Interviewer: The target is an RNA-binding protein from Cytophagales, or possibly one domain of it: MLKSFNIEQKFNETNLINSWERVMGLAIAKRTTKIYIKDKKLYVHLSSAPLRHELNMSKNKILVLLAKEFGQPIVNEVILL

The starting design is an antibody Fv: VH: QVQLVQSGAEVKKPGASVKVSCKASGYLFTVSEMHWVRQAPGQRPEWMGWIEILDLETKYSQKFQDRVNLTRDTSASTVFMELINLRFEDTAIYYCIRDANGDPWGQGTLVTVSS VL: EIVLTQSPLSLPVTLGQPASISCRSSQDLVDENGNTYLNWFQQRPGQSPRRLIYKASLRDSGVPDRFSGSGSGTDFTLRISRVEAEDIGVYYCMQYLDDPITFGQGTRLEIK

How does it sit?

Designer: Against a mostly helical surface. H: and L: mark heavy- and light-chain residues, numbered sequentially, and unprefixed residues are the target's. CDR-H1 covers a hydrophobic patch with H:Leu28 and H:Val31, while CDR-H3 and L:Tyr96 meet Leu26. Salt bridges join H:Glu33 to Lys30, H:Glu52 to Arg31 and L:Lys55 to Glu21. Every structure and binding outcome here is computed, not measured. Each design is compared with the template, the best so far.

Interviewer: Take H:Val31 to Met with H:Leu54 to Ile. The valine packs against Ile28, Leu51, Glu54 and Leu55, and the leucine grazes Glu54. Is affinity likely to rise or fall?

Designer: Likely to fall. No reliable pose emerges. Methionine may be too long for that patch, though either mutation could be responsible.

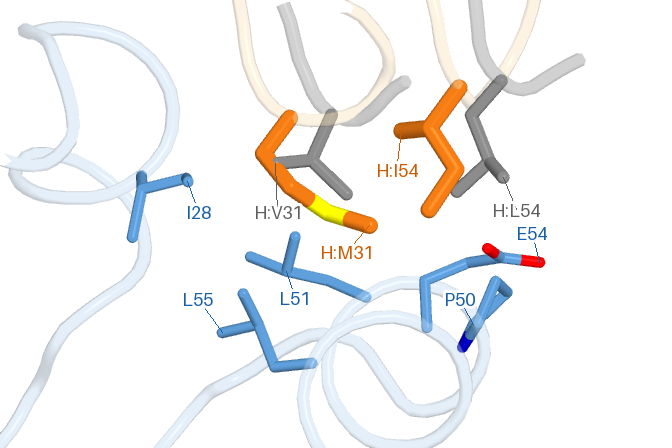
H:Val31 to Met and H:Leu54 to Ile near Ile28, Leu51 and Glu54, with old side chains gray, new ones orange and target residues blue. Here and below, any dashes link polar atoms that lie close in one sampled model; the text counts only contacts that most of the models share.

Interviewer: What do H:Leu28 to Gly, H:Val31 to Pro, H:Ala100 to Trp and H:Asn101 to Tyr do together? The leucine contacts Met24, Lys61, Ile62 and Leu65, the valine its patch, the alanine Leu26 faintly, and the asparagine hydrogen-bonds to Glu21.

Designer: They sharply reduce predicted affinity, leaving no dependable pose. Stripping a hydrophobic anchor while crowding CDR-H3 is a plausible cause.

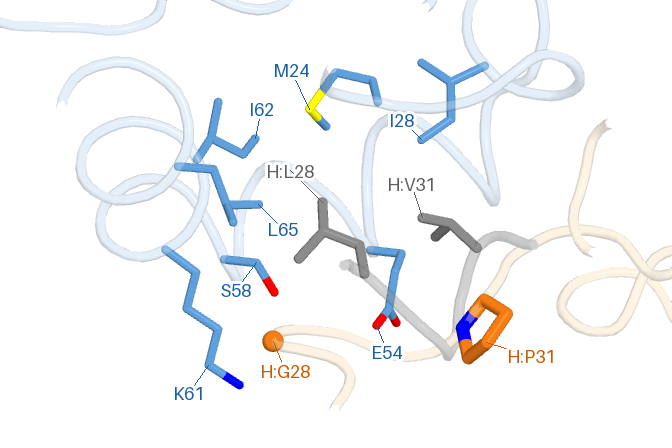
H:Val31 to Pro and H:Leu28 to Gly beside Met24, Ile28 and Ile62.

Interviewer: What is expected from H:Leu28 to Ile, H:Val31 to Ala and H:Glu52 to Asp, changing those hydrophobic contacts and the bridge to Arg31?

Designer: Enhanced binding is expected, and this becomes the template. H:Ile28 packs against Leu55, Lys61 and Ile62, H:Ala31 keeps only Ile28, and H:Asp52 retains the bridge. H:Thr30, H:Glu33 and H:Leu54 gain packing, so the smaller side chains may let the loops settle closer.

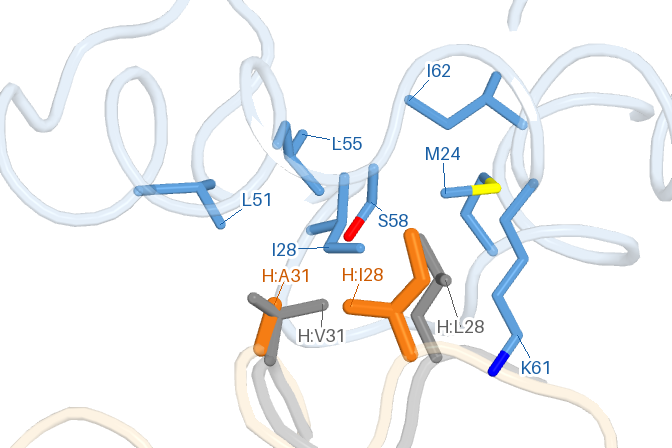
H:Leu28 to Ile and H:Val31 to Ala among Ile28, Leu55, Lys61 and Ile62.

Interviewer: H:Asp99 lies against Gly25 and Leu26, hydrogen-bonding to the Leu26 backbone. How does H:Asp99 to Tyr fare?

Designer: It likely loses affinity. Tyrosine touches Gly25 and bonds to the Arg22 backbone instead, while the H:Glu33 bridge and L:Tyr96 packing disappear. The ring probably displaces its neighbours.

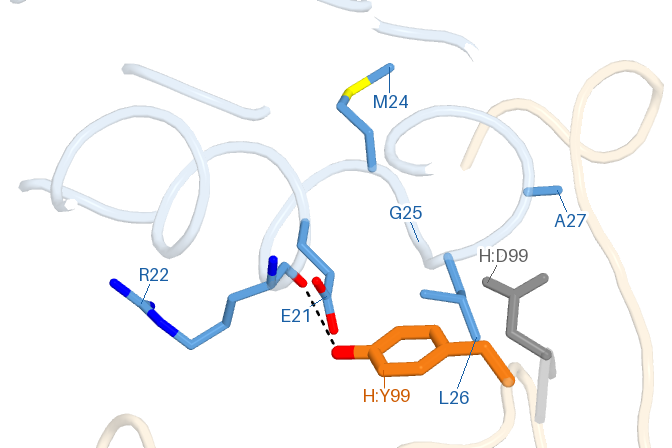
H:Asp99 to Tyr near Arg22, Gly25 and Leu26.

Interviewer: What does H:Thr30 to Arg do? The threonine packs against Glu54 and hydrogen-bonds to it.

Designer: It raises predicted affinity, and the template takes it on. Arginine lies along Glu54, and H:Leu54 picks up Arg31. A positive charge beside that acid is the likely benefit.

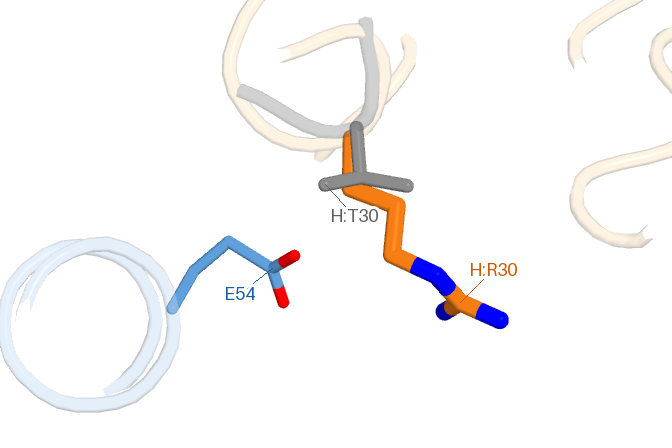
H:Thr30 to Arg beside Glu54.

Interviewer: Consider H:Asp52 to Leu, H:Arg98 to Thr, L:Asp60 to Gly and L:Tyr96 to Phe. H:Asp52 pairs with Arg31, H:Arg98 skims Arg22 through Gly25, L:Asp60 brushes Arg22, and L:Tyr96 rests on Leu26.

Designer: Binding is expected to diminish greatly, and the pose is uncertain. Leucine cannot balance Arg31's charge, which makes it one suspect.

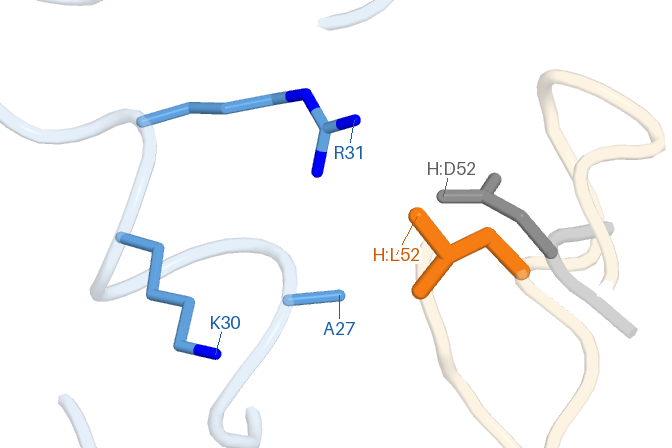
H:Asp52 to Leu near Lys30 and Arg31.

Interviewer: And H:Asp55 to Tyr with L:Leu97 to Tyr? The aspartate also bridges to Arg31, while the leucine has no stable contact.

Designer: Affinity probably holds, and the template stays. H:Tyr55 packs against Arg31 and hydrogen-bonds to Ser48, perhaps offsetting the lost bridge. L:Tyr97 makes no lasting contact.

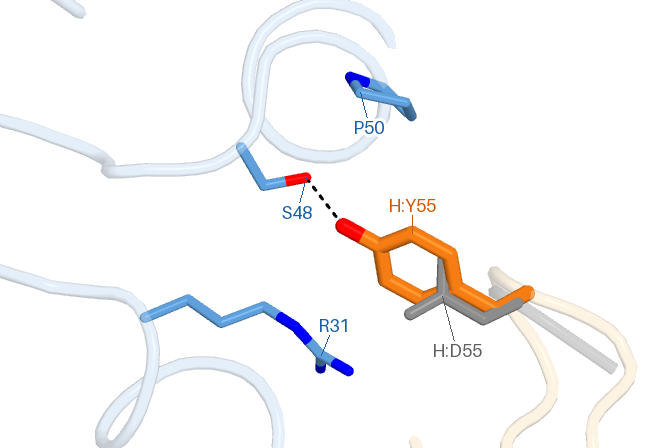
H:Asp55 to Tyr with Arg31, Ser48 and Pro50.

Interviewer: What about H:Tyr27 to Leu, H:Glu33 to Pro and H:Asp99 to Ala? H:Tyr27's backbone bonds to Lys61, H:Glu33 meets Ala27 and Lys30, and H:Asp99 meets Gly25 and Leu26.

Designer: They cut predicted affinity heavily, and no convincing pose remains. Proline removes the charge facing Lys30 and may distort the backbone, but its share is unknown.

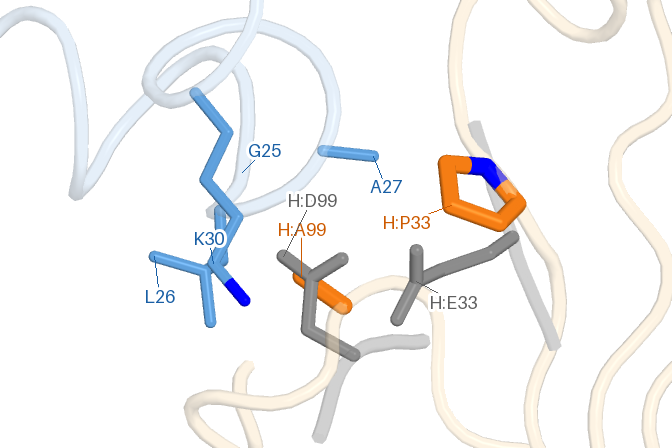
H:Asp99 to Ala and H:Glu33 to Pro near Leu26, Ala27 and Lys30.

Interviewer: H:Leu56 has no stable target contact. What is expected from H:Leu56 to Asn?

Designer: Essentially no predicted effect, so it isn't kept. Asparagine makes no lasting contact either. H:Leu54 and H:Asp55 let go of Arg31, suggesting those contacts are dispensable.

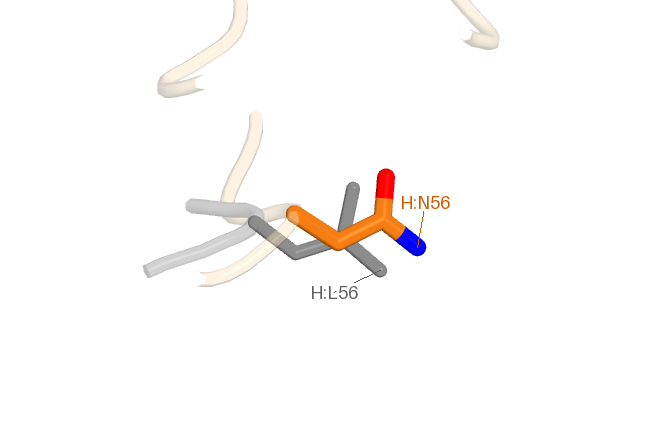
H:Leu56 to Asn, with no target residue near enough to draw.

Interviewer: Is H:Asp55 to Tyr alone, replacing its bridge to Arg31, likely to gain or lose affinity?

Designer: Likely neither, so the template stands. The ring packs against Arg31 and Pro50 and bonds to Ser48, while H:Leu54 shifts from Arg31 to Glu54. It looks like an even trade.

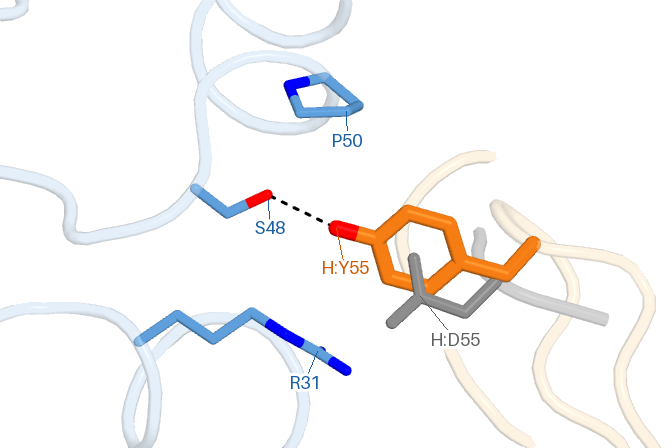
H:Asp55 to Tyr against Arg31, Ser48 and Pro50.

Interviewer: What does H:Asp99 to Gly do with L:Leu58 to Asn? The aspartate holds Gly25 and Leu26, and the leucine touches Asn18.

Designer: The pair raises predicted affinity and joins the template. Glycine only grazes Leu26, L:Asn58 loses Asn18, and some other contacts go too, so contacts don't explain the gain. Glycine might ease a tight loop.

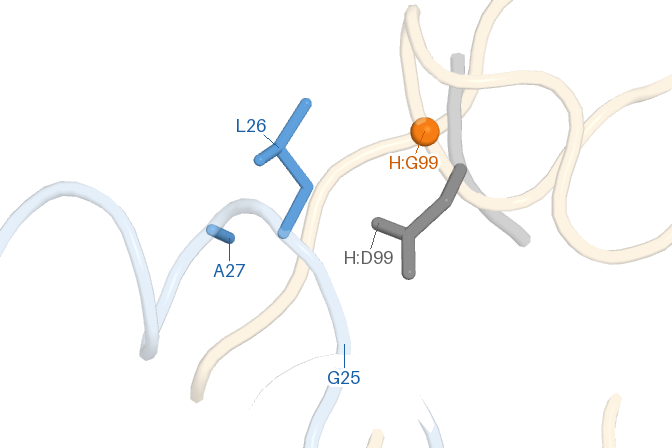
H:Asp99 to Gly beside Gly25, Leu26 and Ala27.

Interviewer: Now H:Arg30 to Lys, H:Leu54 to Met and H:Gly99 to Pro. In this template the arginine forms a salt bridge with Glu54, the leucine contacts Arg31, Pro50 and Leu51, and the glycine brushes Leu26.

Designer: Expect much weaker binding. Lysine touches Glu54 without bridging, methionine trades Arg31 for Glu54, and proline skims Gly25. H:Tyr27 also loses Lys61. The missing bridge and a stiffened CDR-H3 could both contribute.

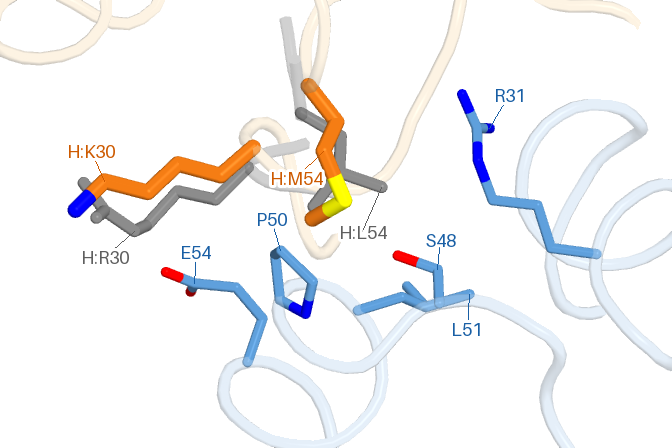
H:Leu54 to Met and H:Arg30 to Lys near Pro50, Leu51 and Glu54.

Interviewer: And H:Arg30 to Tyr with H:Arg98 to Ile? The former pairs with Glu54, and the latter packs on Gly25 and bonds to the Arg22 backbone.

Designer: They likely lose a great deal of affinity, with no trustworthy pose. Tyrosine lacks the charge, and isoleucine's side chain cannot hydrogen-bond. Either might matter.

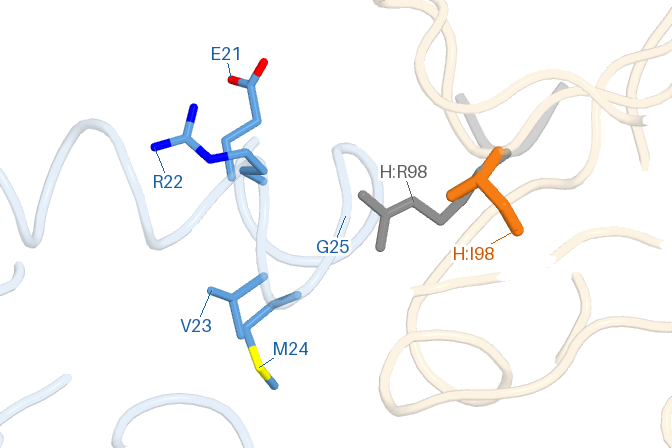
H:Arg98 to Ile, overlaid on the template's pose, near Arg22 and Gly25.

Interviewer: H:Asn101 hydrogen-bonds to Glu21 and packs against Leu26. What does H:Asn101 to Ser do?

Designer: It reduces predicted affinity steeply. Serine holds neither partner, probably because it is too short. As a lone mutation, it points directly to this position.

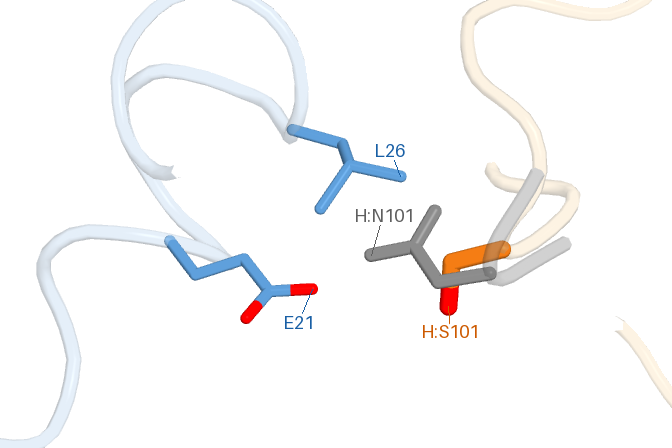
H:Asn101 to Ser near Glu21 and Leu26.

Interviewer: What is expected from H:Arg30 to Ser, H:Ala31 to Val, H:Asp103 to Thr and L:Ala56 to Val? H:Arg30 bridges to Glu54, H:Ala31 touches Ile28, H:Asp103 grazes Arg22, and L:Ala56 has no stable contact.

Designer: Greatly diminished binding is predicted. Serine hydrogen-bonds to Glu54, H:Val31 adds Leu51 and Glu54, and the other two make no lasting contact. H:Asn101 loses Leu26. The added packing apparently cannot repay the losses.

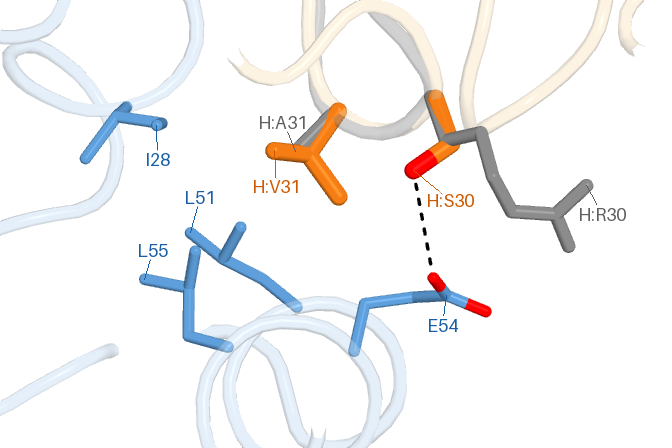
H:Ala31 to Val and H:Arg30 to Ser near Ile28, Leu51 and Glu54.

Interviewer: Take H:Arg30 to Ser, H:Glu33 to Asp, L:Val30 to Leu and L:Tyr37 to Leu. The heavy-chain residues bridge to Glu54 and Lys30, and the light-chain ones lack stable contacts.

Designer: Affinity likely drops a long way, and the pose is unresolved. Disturbing both salt bridges may be the cause.

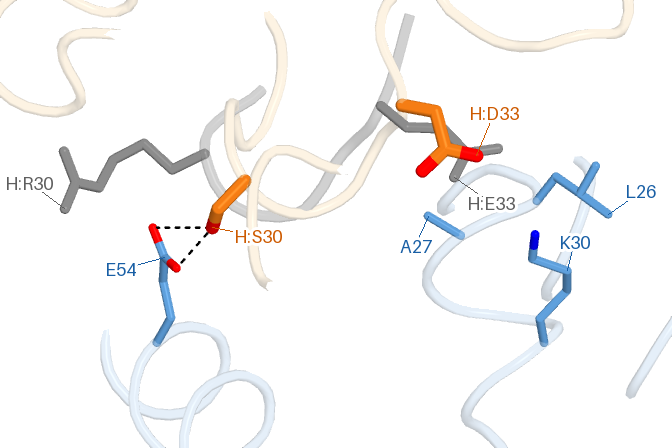
H:Glu33 to Asp and H:Arg30 to Ser near Ala27, Lys30 and Glu54.

Interviewer: What do H:Arg30 to Ser, H:Glu33 to Asp and H:Asp55 to Tyr do, replacing partners of Glu54, Lys30 and Arg31?

Designer: They reduce predicted affinity. Serine hydrogen-bonds to Glu54, aspartate keeps Ala27 but misses Lys30, and tyrosine meets Arg31, Pro50 and Ser48. Since that tyrosine alone is neutral, the other lost bridges probably account for it.

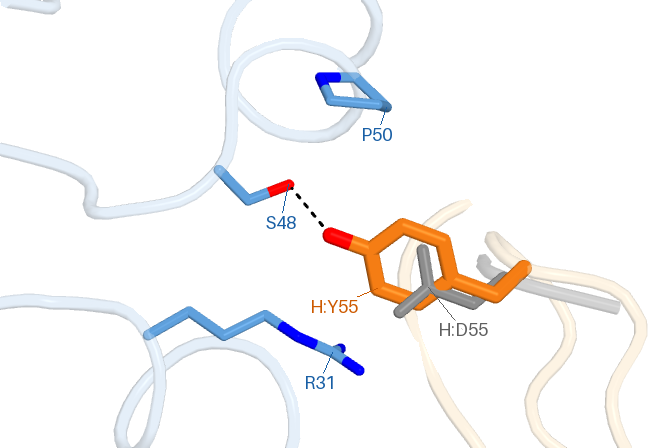
H:Asp55 to Tyr beside Arg31, Ser48 and Pro50.

Interviewer: What is expected from H:Asp55 to Tyr, L:Tyr37 to Leu, L:Tyr54 to Phe and L:Asp99 to Leu? H:Asp55 pairs with Arg31, the framework residue L:Tyr54 brushes Asn18 and Arg22, and the others have no stable contact.

Designer: Binding is expected to improve, making this the template. H:Tyr55 again meets Arg31, Pro50 and Ser48, L:Phe54 packs against Asn18, and H:Ile28 gains Leu65. Neither new leucine makes lasting contact. Given the tyrosine's earlier neutrality, the light-chain mutations probably contribute, though none is isolated.

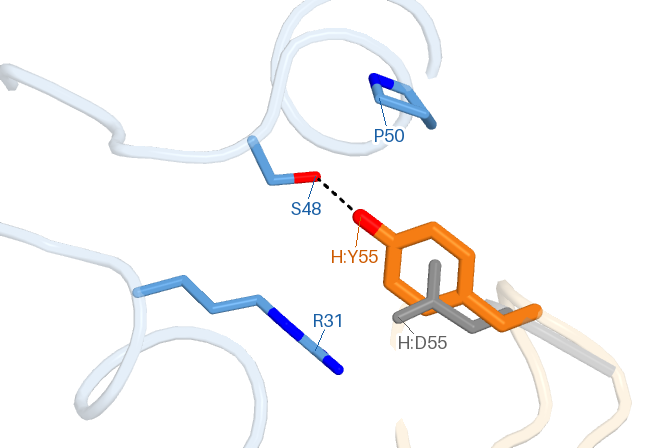
H:Asp55 to Tyr among Arg31, Ser48 and Pro50.

Interviewer: Which design is best overall?

Designer: That one, with a confidently modelled interface and far better predicted binding than the start: VH: QVQLVQSGAEVKKPGASVKVSCKASGYIFRASEMHWVRQAPGQRPEWMGWIDILYLETKYSQKFQDRVNLTRDTSASTVFMELINLRFEDTAIYYCIRGANGDPWGQGTLVTVSS VL: EIVLTQSPLSLPVTLGQPASISCRSSQDLVDENGNTLLNWFQQRPGQSPRRLIFKASNRDSGVPDRFSGSGSGTDFTLRISRVEAEDIGVYYCMQYLDLPITFGQGTRLEIK

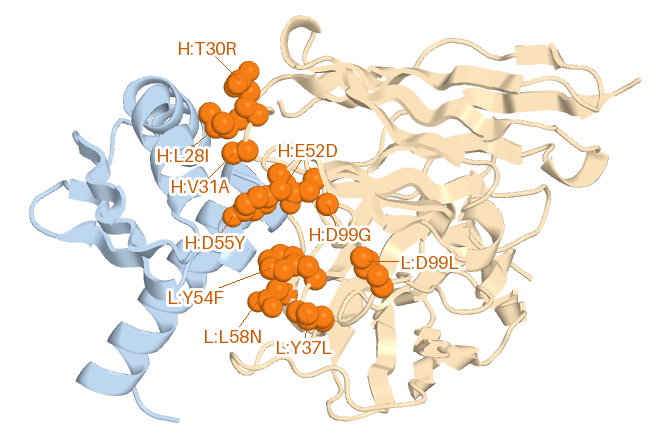
The final complex, target pale blue and binder pale orange, with side chains that differ from the start as orange spheres.

Interviewer: So what does this target want?

Designer: The predictions favor hydrophobic contact framed by polar side chains of sufficient reach. The clearest evidence is for H:Arg30 facing Glu54 and H:Asn101 meeting Glu21 and Leu26. Grouped mutations suggest keeping H:Glu33 for Lys30, an acid at H:52 for Arg31, and H:Arg98 for the Arg22 backbone. They also support a branched hydrophobe at H:28 against Met24 and Leu65, a small residue at H:31 against Ile28, and glycine at H:99.

The best design also has H:Leu54 on Pro50 and Leu51, L:Phe54 on Asn18, L:Lys55 paired with Glu21, and L:Tyr96 on Leu26. H:55 accepts aspartate or tyrosine. The predictions argue against bulk at H:99 and shortening H:101, and less directly against prolines at these contacts or giving up the bridges to Glu54 and Lys30.